# Shaping a minibinder against a peptidase M23 domain

The target, from a Streptomycetaceae peptidase M23 domain-containing protein: MYSTVFALVLSSALITAAWPVGPPRPAIVRGWEPPASAYGPGHRGVDLAAPPGTEVRAAAAGRVSFAGPVAGRGVLSVTHPSTGTPPLRTTYEPVRPLVRPGTDVAAGQVVAVVSPDPDSHCTRRCLHWGLRRADTYLNPLSLLHRPPSRLLPLTDPG

The starting binder, 66 residues in three helices: MSLIEKFDKAHKSFKKRLDKEKVKGGDKIIKKFKKQFEELVAEGNLDAIQAALDDLMVDYDKIFGQ

The two are predicted to dock like this:
Amino acid sequence: MYSTVFALVLSSALITAAWPVGPPRPAIVRGWEPPASAYGPGHRGVDLAAPPGTEVRAAAAGRVSFAGPVAGRGVLSVTHPSTGTPPLRTTYEPVRPLVRPGTDVAAGQVVAVVSPDPDSHCTRRCLHWGLRRADTYLNPLSLLHRPPSRLLPLTDPG
Amino acid sequence: MSLIEKFDKAHKSFKKRLDKEKVKGGDKIIKKFKKQFEELVAEGNLDAIQAALDDLMVDYDKIFGQ
């Protein structure tokens, strides 16, 4: 699994990245688990321990592409134009966005707060953090790894 | 394949699995996403449709992922 994420991140431009929750660094409640098929189950991101009201920070600089309700929960998406072609996009849910679509945001900038999820999938104490390039879901922890060269290491974020 | 077609495939896969596993509240879940999808298609906002697809896949993973 990590070798695939490692290879995909090699195509990314260098960016400054931040944990979307903390400091302190959040516990990972549920890790990355790529699905065996495009429309089958897995885990297309990571879930971070984050009770409602926790500040959510943009993981990287970008522009808000979506901020609003989807299926009864708030969702924030940020597109990161300095990350190659097509650009990377991060997604954060469940949240109450503090920014509007079209807003430019900096890495580490508070952009939302965690909201209660009425159909909670982790007892309403988690933030789901997703990363995509086009149709491909990627391990968002790969944004936080800084190898000695331009390669991102596997899973042990600082 | 267009974003709308991708949403349709994902929605059908999720519905099929919810029905097969007889998930409590599965009909409500599927109807919620279908309603949202129809509204977003009528508005023509591709970023919103993409966000709805991503959110649907989050729920799919939460219910059936391991």

The site combines target strands carrying F66, V70, R73, E93 and R132 with loops carrying Y39 to R44, H121 and Y137. Binder helix 3 makes most of the contacts. All structures and binding effects here are computed rather than measured, and may be mistaken.

Each mutant is made from the best design so far and compared with it. Mutated residues are the binder's, and the partners they touch are the target's.

## Helix 3 and the target's strands

What happens with D54→R, which replaces an aspartate that forms a salt bridge with target R132 and a hydrogen bond with Y137? The mutation is predicted to destabilize the complex greatly, and no reliable binding pose emerges. A positive charge facing R132 probably turns attraction into repulsion.

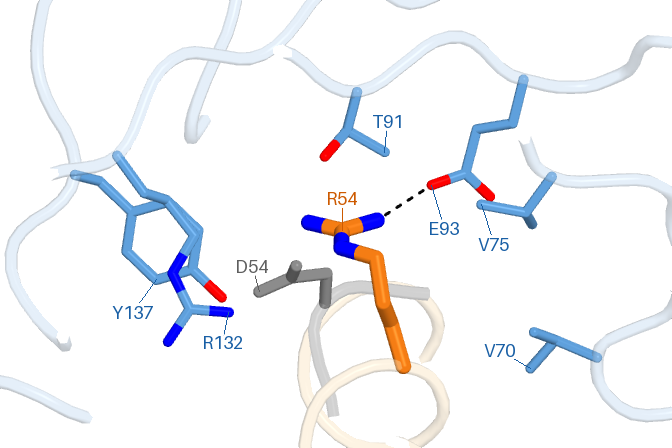
D54→R near target R132 and Y137, with the old side chain gray, the new one orange and target residues blue. Throughout, dashed lines are the polar contacts of just the one model drawn; the discussion ignores those that don't recur across predictions.

How does A48→W + D61→S fare, given that A48 rests on target F66 while D61 hydrogen-bonds to the G42 and R44 backbone and pairs with R44's charge? It scores far below the start and cannot be placed with confidence. Tryptophan may crowd F66, or serine may release the loop, but the pair does not separate these causes.

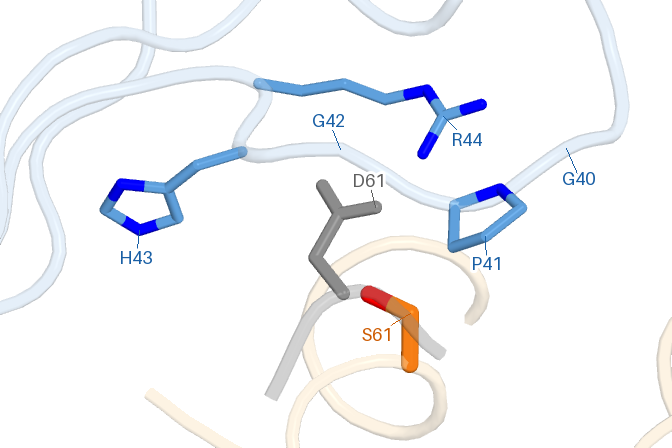
D61→S beside target G40 to R44, with the mutant laid onto the earlier design's pose.

A51 also lies against target F66, so what does A51→M do? This mutant is a much poorer predicted binder. Methionine reaches V75 and S77 as well as F66, while binder D47 leaves target S65. The added bulk may keep the helix from seating closely, despite the new contacts.

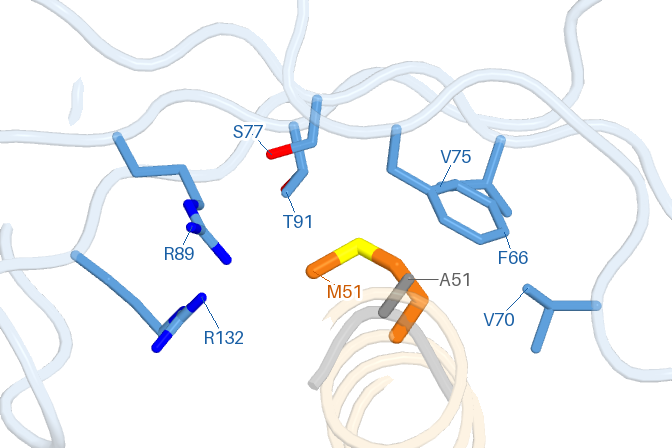
A51→M among target F66, V75 and S77.

And A51→R + V58→Y, changing that alanine along with a valine that touches target E93 and H128? Binding is predicted to diminish sharply, leaving no dependable pose. Crowding at position 51 would fit the methionine result, though the tyrosine could also contribute.

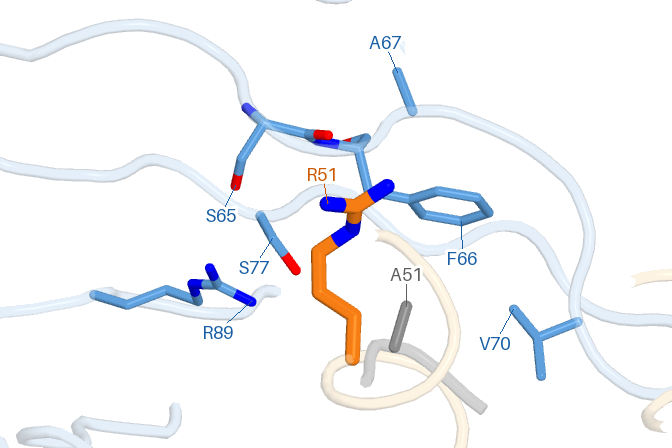
A51→R near target F66, S77 and R89, with the mutant overlaid on the earlier design's pose.

## The target's loops and the R132 edge

What follows from K62→L + F64→Q, where lysine leans on target H121 and phenylalanine on P41? The mutant is predicted to bind more weakly. L62's backbone hydrogen-bonds to H121, and Q64 stays on P41 while bonding to the G42 backbone. Elsewhere, binder S13 loses its bond to target Y39. The new polar contacts may not repay the lost packing.

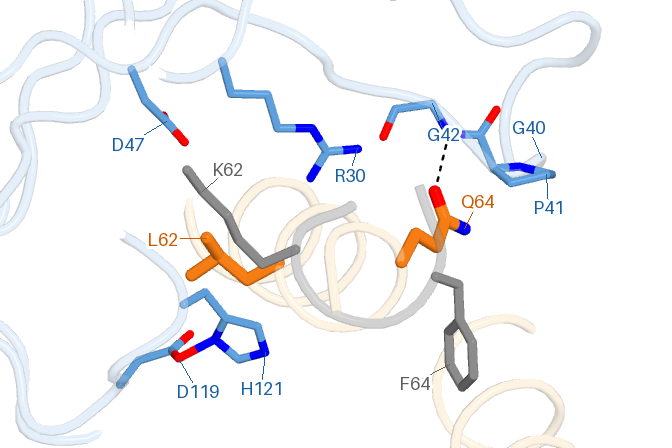
K62→L + F64→Q with target P41, G42 and H121.

Q50 lies against target R132 and hydrogen-bonds to it. What does adding a charge with Q50→E do? It is predicted to destabilize the complex severely. Although a salt bridge might seem likely, E50 finds no lasting partner, the binder shifts, and its Q36 leaves target V70 and A71. The contacts do not explain the shift.

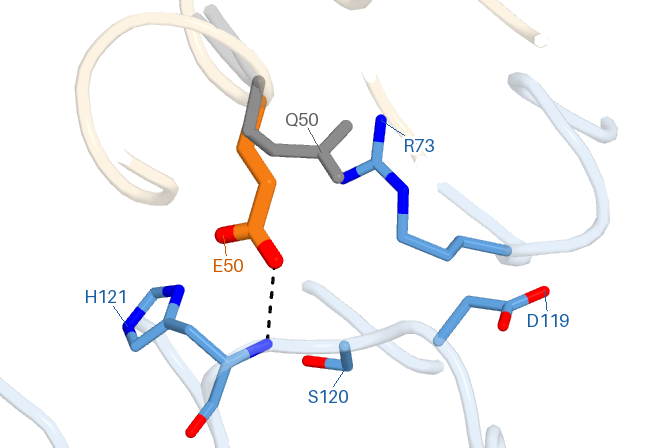
Q50→E, with the old binder laid onto the new pose and target R73, D119, S120 and H121 drawn.

What about K9→W + Y60→D, when K9 touches target Y39, and Y60 bonds to the Y39 backbone while covering G40 and P41? The pair scores far below the start. W9 still meets Y39, but D60 only grazes it, and binder D61 and F64 lose contacts with target G42 and P41. The hold on this loop seems to loosen, though neither mutation can be blamed alone.

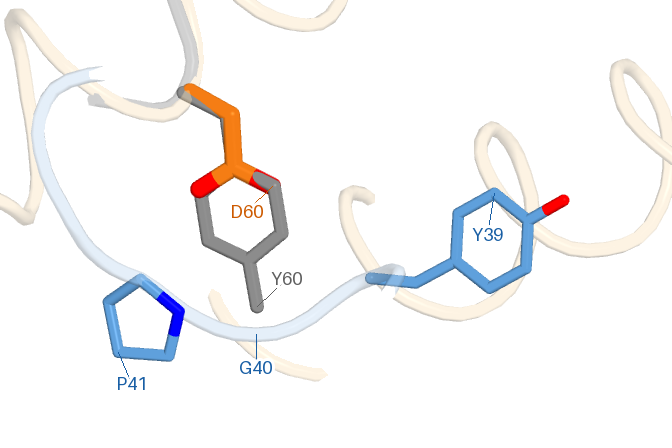
Y60→D beside target Y39, G40 and P41.

M57 rests on target R44. How does M57→F compare? It is predicted to bind more tightly and becomes the best design so far. The ring keeps R44 and also reaches Y39 and Y137, suggesting that a broad aromatic face fills the space between these loops better than a flexible methionine.

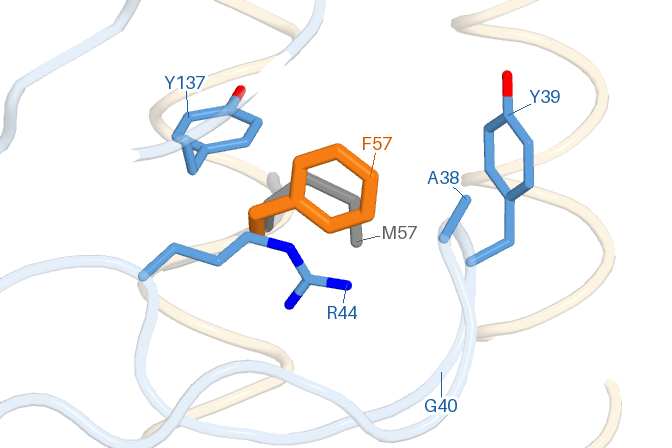
M57→F among target Y39, R44 and Y137.

## Around target V70 and the Y39 loop

What comes of Q36→S + D55→S? Q36 touches target V70 and A71, while D55 forms a salt bridge with R73 but sits close to the negative E93. The pair is predicted to boost binding, and both serines are carried forward. S36 keeps a bond to the A71 backbone, S55 hydrogen-bonds to both R73 and E93, and binder F33 and L40 settle onto target V70 and F66. Relief of charge repulsion and a closer fit of helix 2 are both plausible reasons.

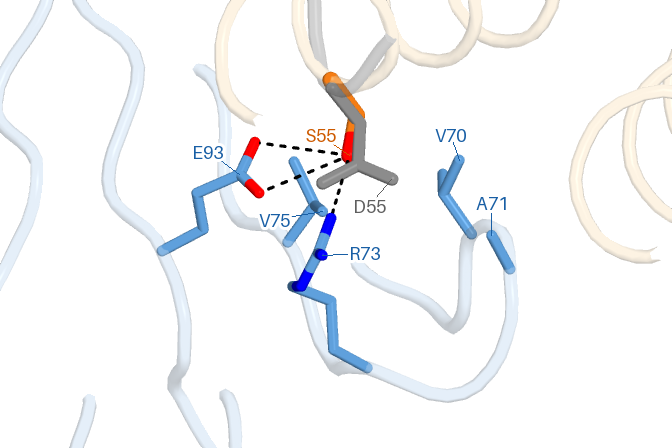
D55→S with target V70, R73 and E93.

What if an acid moves along the helix through L53→D + D61→A, where L53 only brushes target Y137 and D61 grips G42 to R44? The result is a far poorer predicted binder. D53 gains a salt bridge with R132 and A61 touches H121, but the loop bonds vanish, and binder K9 and S13 lose target Y39. Both mutants lacking D61 fare badly, which suggests that it matters, although neither isolates it.

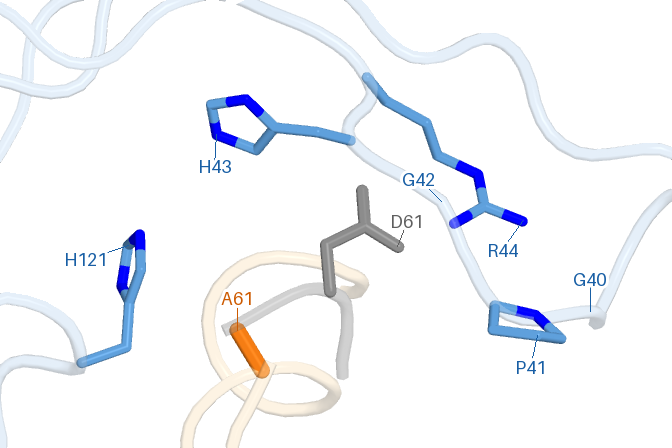
D61→A near target G42, H43, R44 and H121.

A10 touches target Y39, and the binder's terminal Q66 hardly reaches E33. What does A10→L + Q66→H change? Predicted binding stays about level, and the pair is not kept. L10 remains on Y39 and H66 hydrogen-bonds to R30 and E33, while binder S13 loses its bond to Y39. Bonds from a mobile chain end may be worth little.

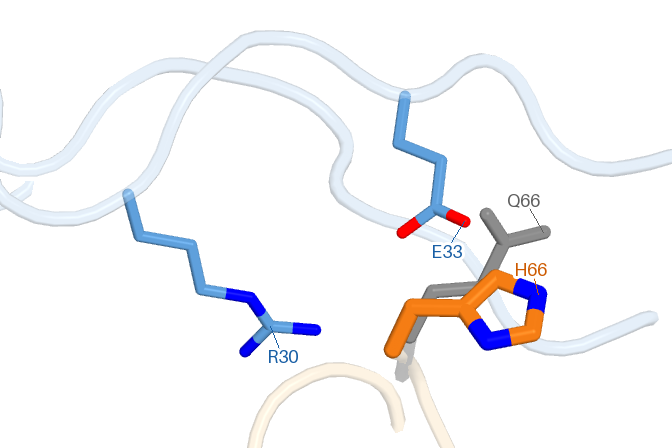
Q66→H beside target R30 and E33.

How does L40→Q + Y60→E do, with L40 on target F66 and Y60 along Y39 to P41? It scores about the same as the best design so far and is set aside. Q40 has no steady partner, and E60 retains only P41. Tyrosine thus appears dispensable, so its loss alone is unlikely to explain the earlier Y60→D mutant.

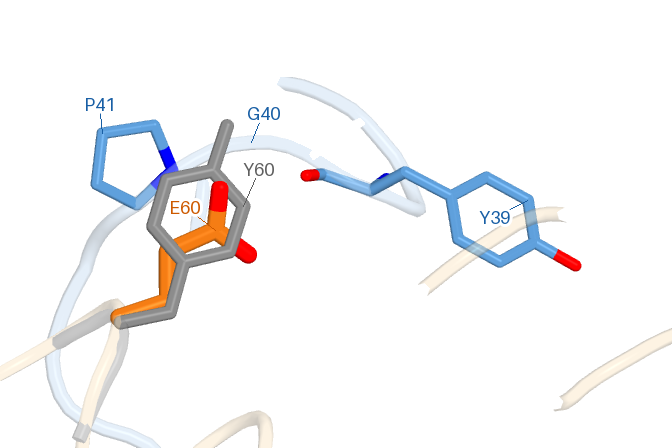
Y60→E with target Y39, G40 and P41.

What is the effect of S36→I + F64→L, replacing a serine bonded to the target A71 backbone and a ring lying on P41? The predicted stability of the complex hardly moves, and neither mutation is retained. I36 still touches A71 and L64 still touches P41. Binder F33 and L40 lose packing on the strands while F14 and Y60 gain it on target Y39, so the changes may offset each other.

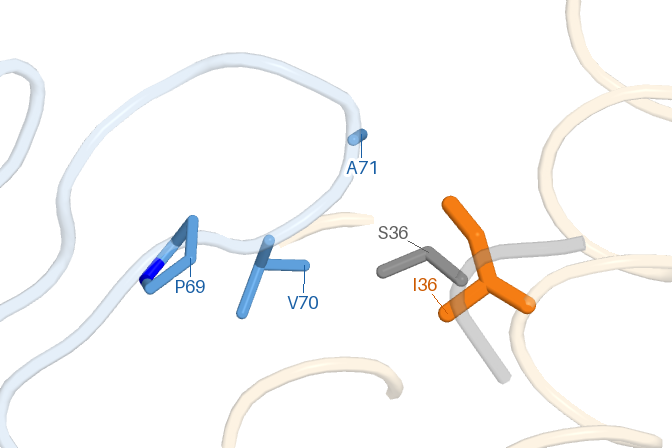
S36→I near target P69, V70 and A71.

And S13→I + L40→F, where S13 bonds to the target Y39 backbone and L40 meets F66? This pair is predicted to stabilize the complex and joins the best design so far. I13 trades the hydrogen bond for packing against Y39, and F40 spans F66 and V70. Burying more nonpolar surface is a likely reason, though each mutation's share is unknown.

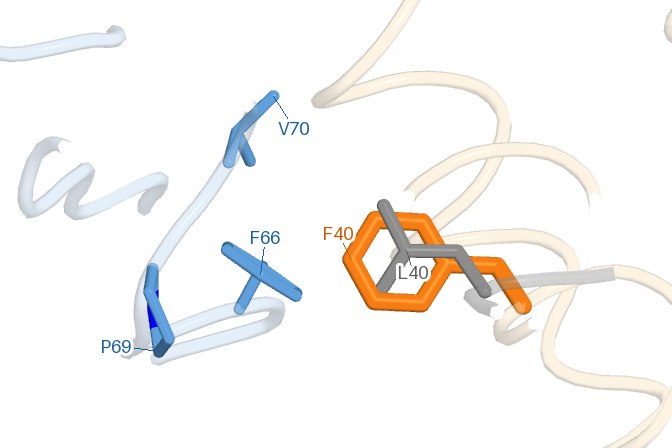
L40→F beside target F66, P69 and V70.

## The end of helix 3 and the rim

D59 pairs with target R73, while K62 now pairs with D117 and touches H121 and C122. What does D59→T + K62→R bring? Predicted binding is essentially unchanged, so the earlier residues stay. T59 hydrogen-bonds to R73, and R62 keeps H121 while moving its salt bridge to the target's D47. One polar arrangement seems to substitute for another.

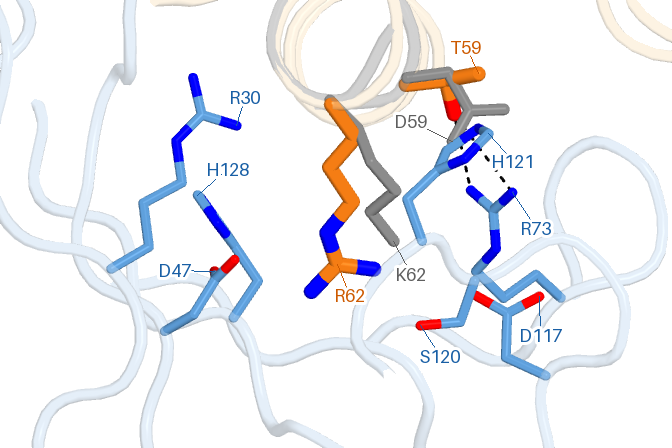
D59→T + K62→R among target D47, R73, D117 and H121.

What happens when Y60→F removes the hydroxyl from the tyrosine that bonds to the target Y39 backbone? The mutant is a comparable predicted binder and is not adopted. F60 covers G40 and P41 without that bond, implying that the bond adds little.

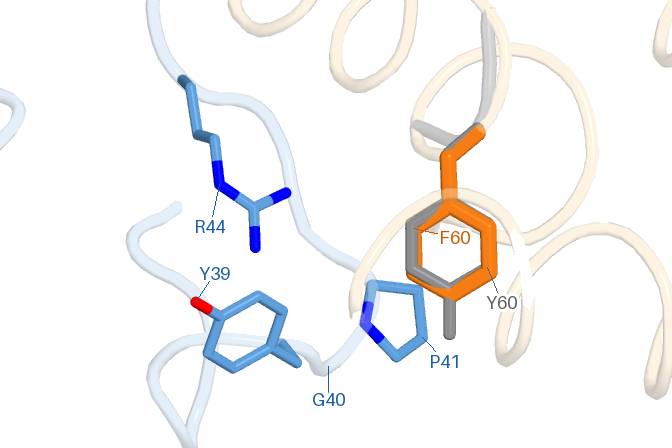
Y60→F beside target Y39, G40 and P41.

How about K32→D + Y60→L, reversing a charge next to target A71 and removing the ring from G40 and P41? It scores about level and is left behind. D32 still touches A71, L60 holds P41, and binder R17 also reaches that proline. Both positions appear tolerant, at least in combination.

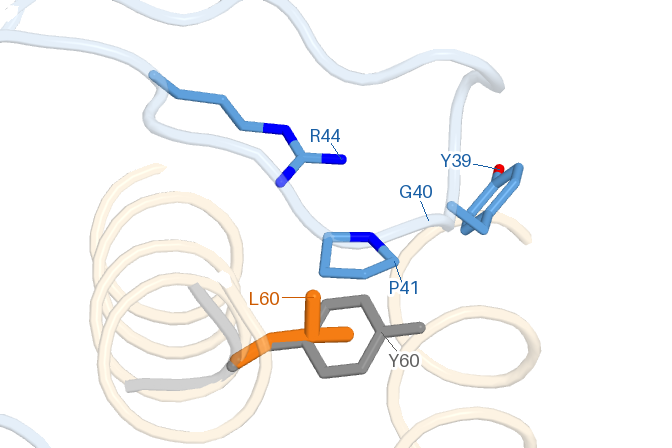
Y60→L near target Y39, G40 and P41.

## The whole interface

The best design overall carries S13→I + Q36→S + L40→F + D55→S + M57→F and is predicted to bind far more tightly than the start.

Its sequence: MSLIEKFDKAHKIFKKRLDKEKVKGGDKIIKKFKKSFEEFVAEGNLDAIQAALDSLFVDYDKIFGQ

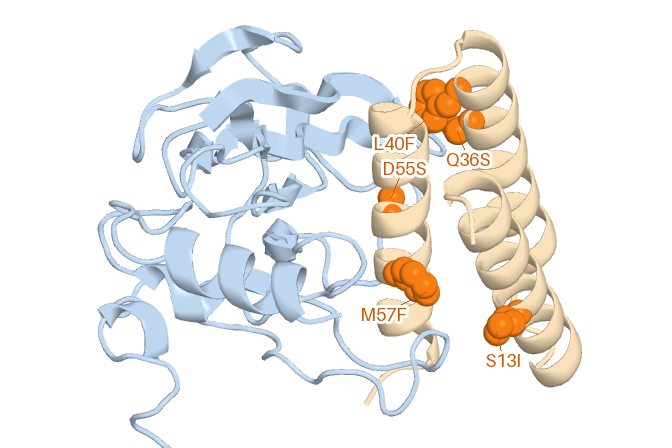
The final complex, with the target pale blue, the binder pale orange and side chains that differ from the start as orange spheres.

The predictions favor a helix 3 that lies close to the target's strands, with a small alanine at 51, and perhaps at 48, against target F66. They favor neutral glutamine at 50 and aspartate at 54 beside target R132, an aromatic ring at 57 between target Y39, R44 and Y137, and probably aspartate at 61 for the G42 to R44 loop.

On the evidence of paired mutations, they also favor small polar residues at binder positions 36 and 55 and hydrophobic ones at 13 and 40. Position 60 accepts several side chains, while 62 and 64 may be best kept basic and nonpolar, respectively. The clearest things to avoid are bulk at 51, an acid at 50 and a positive charge at 54. Removing D61 and combining K9→W with Y60→D are also disfavored.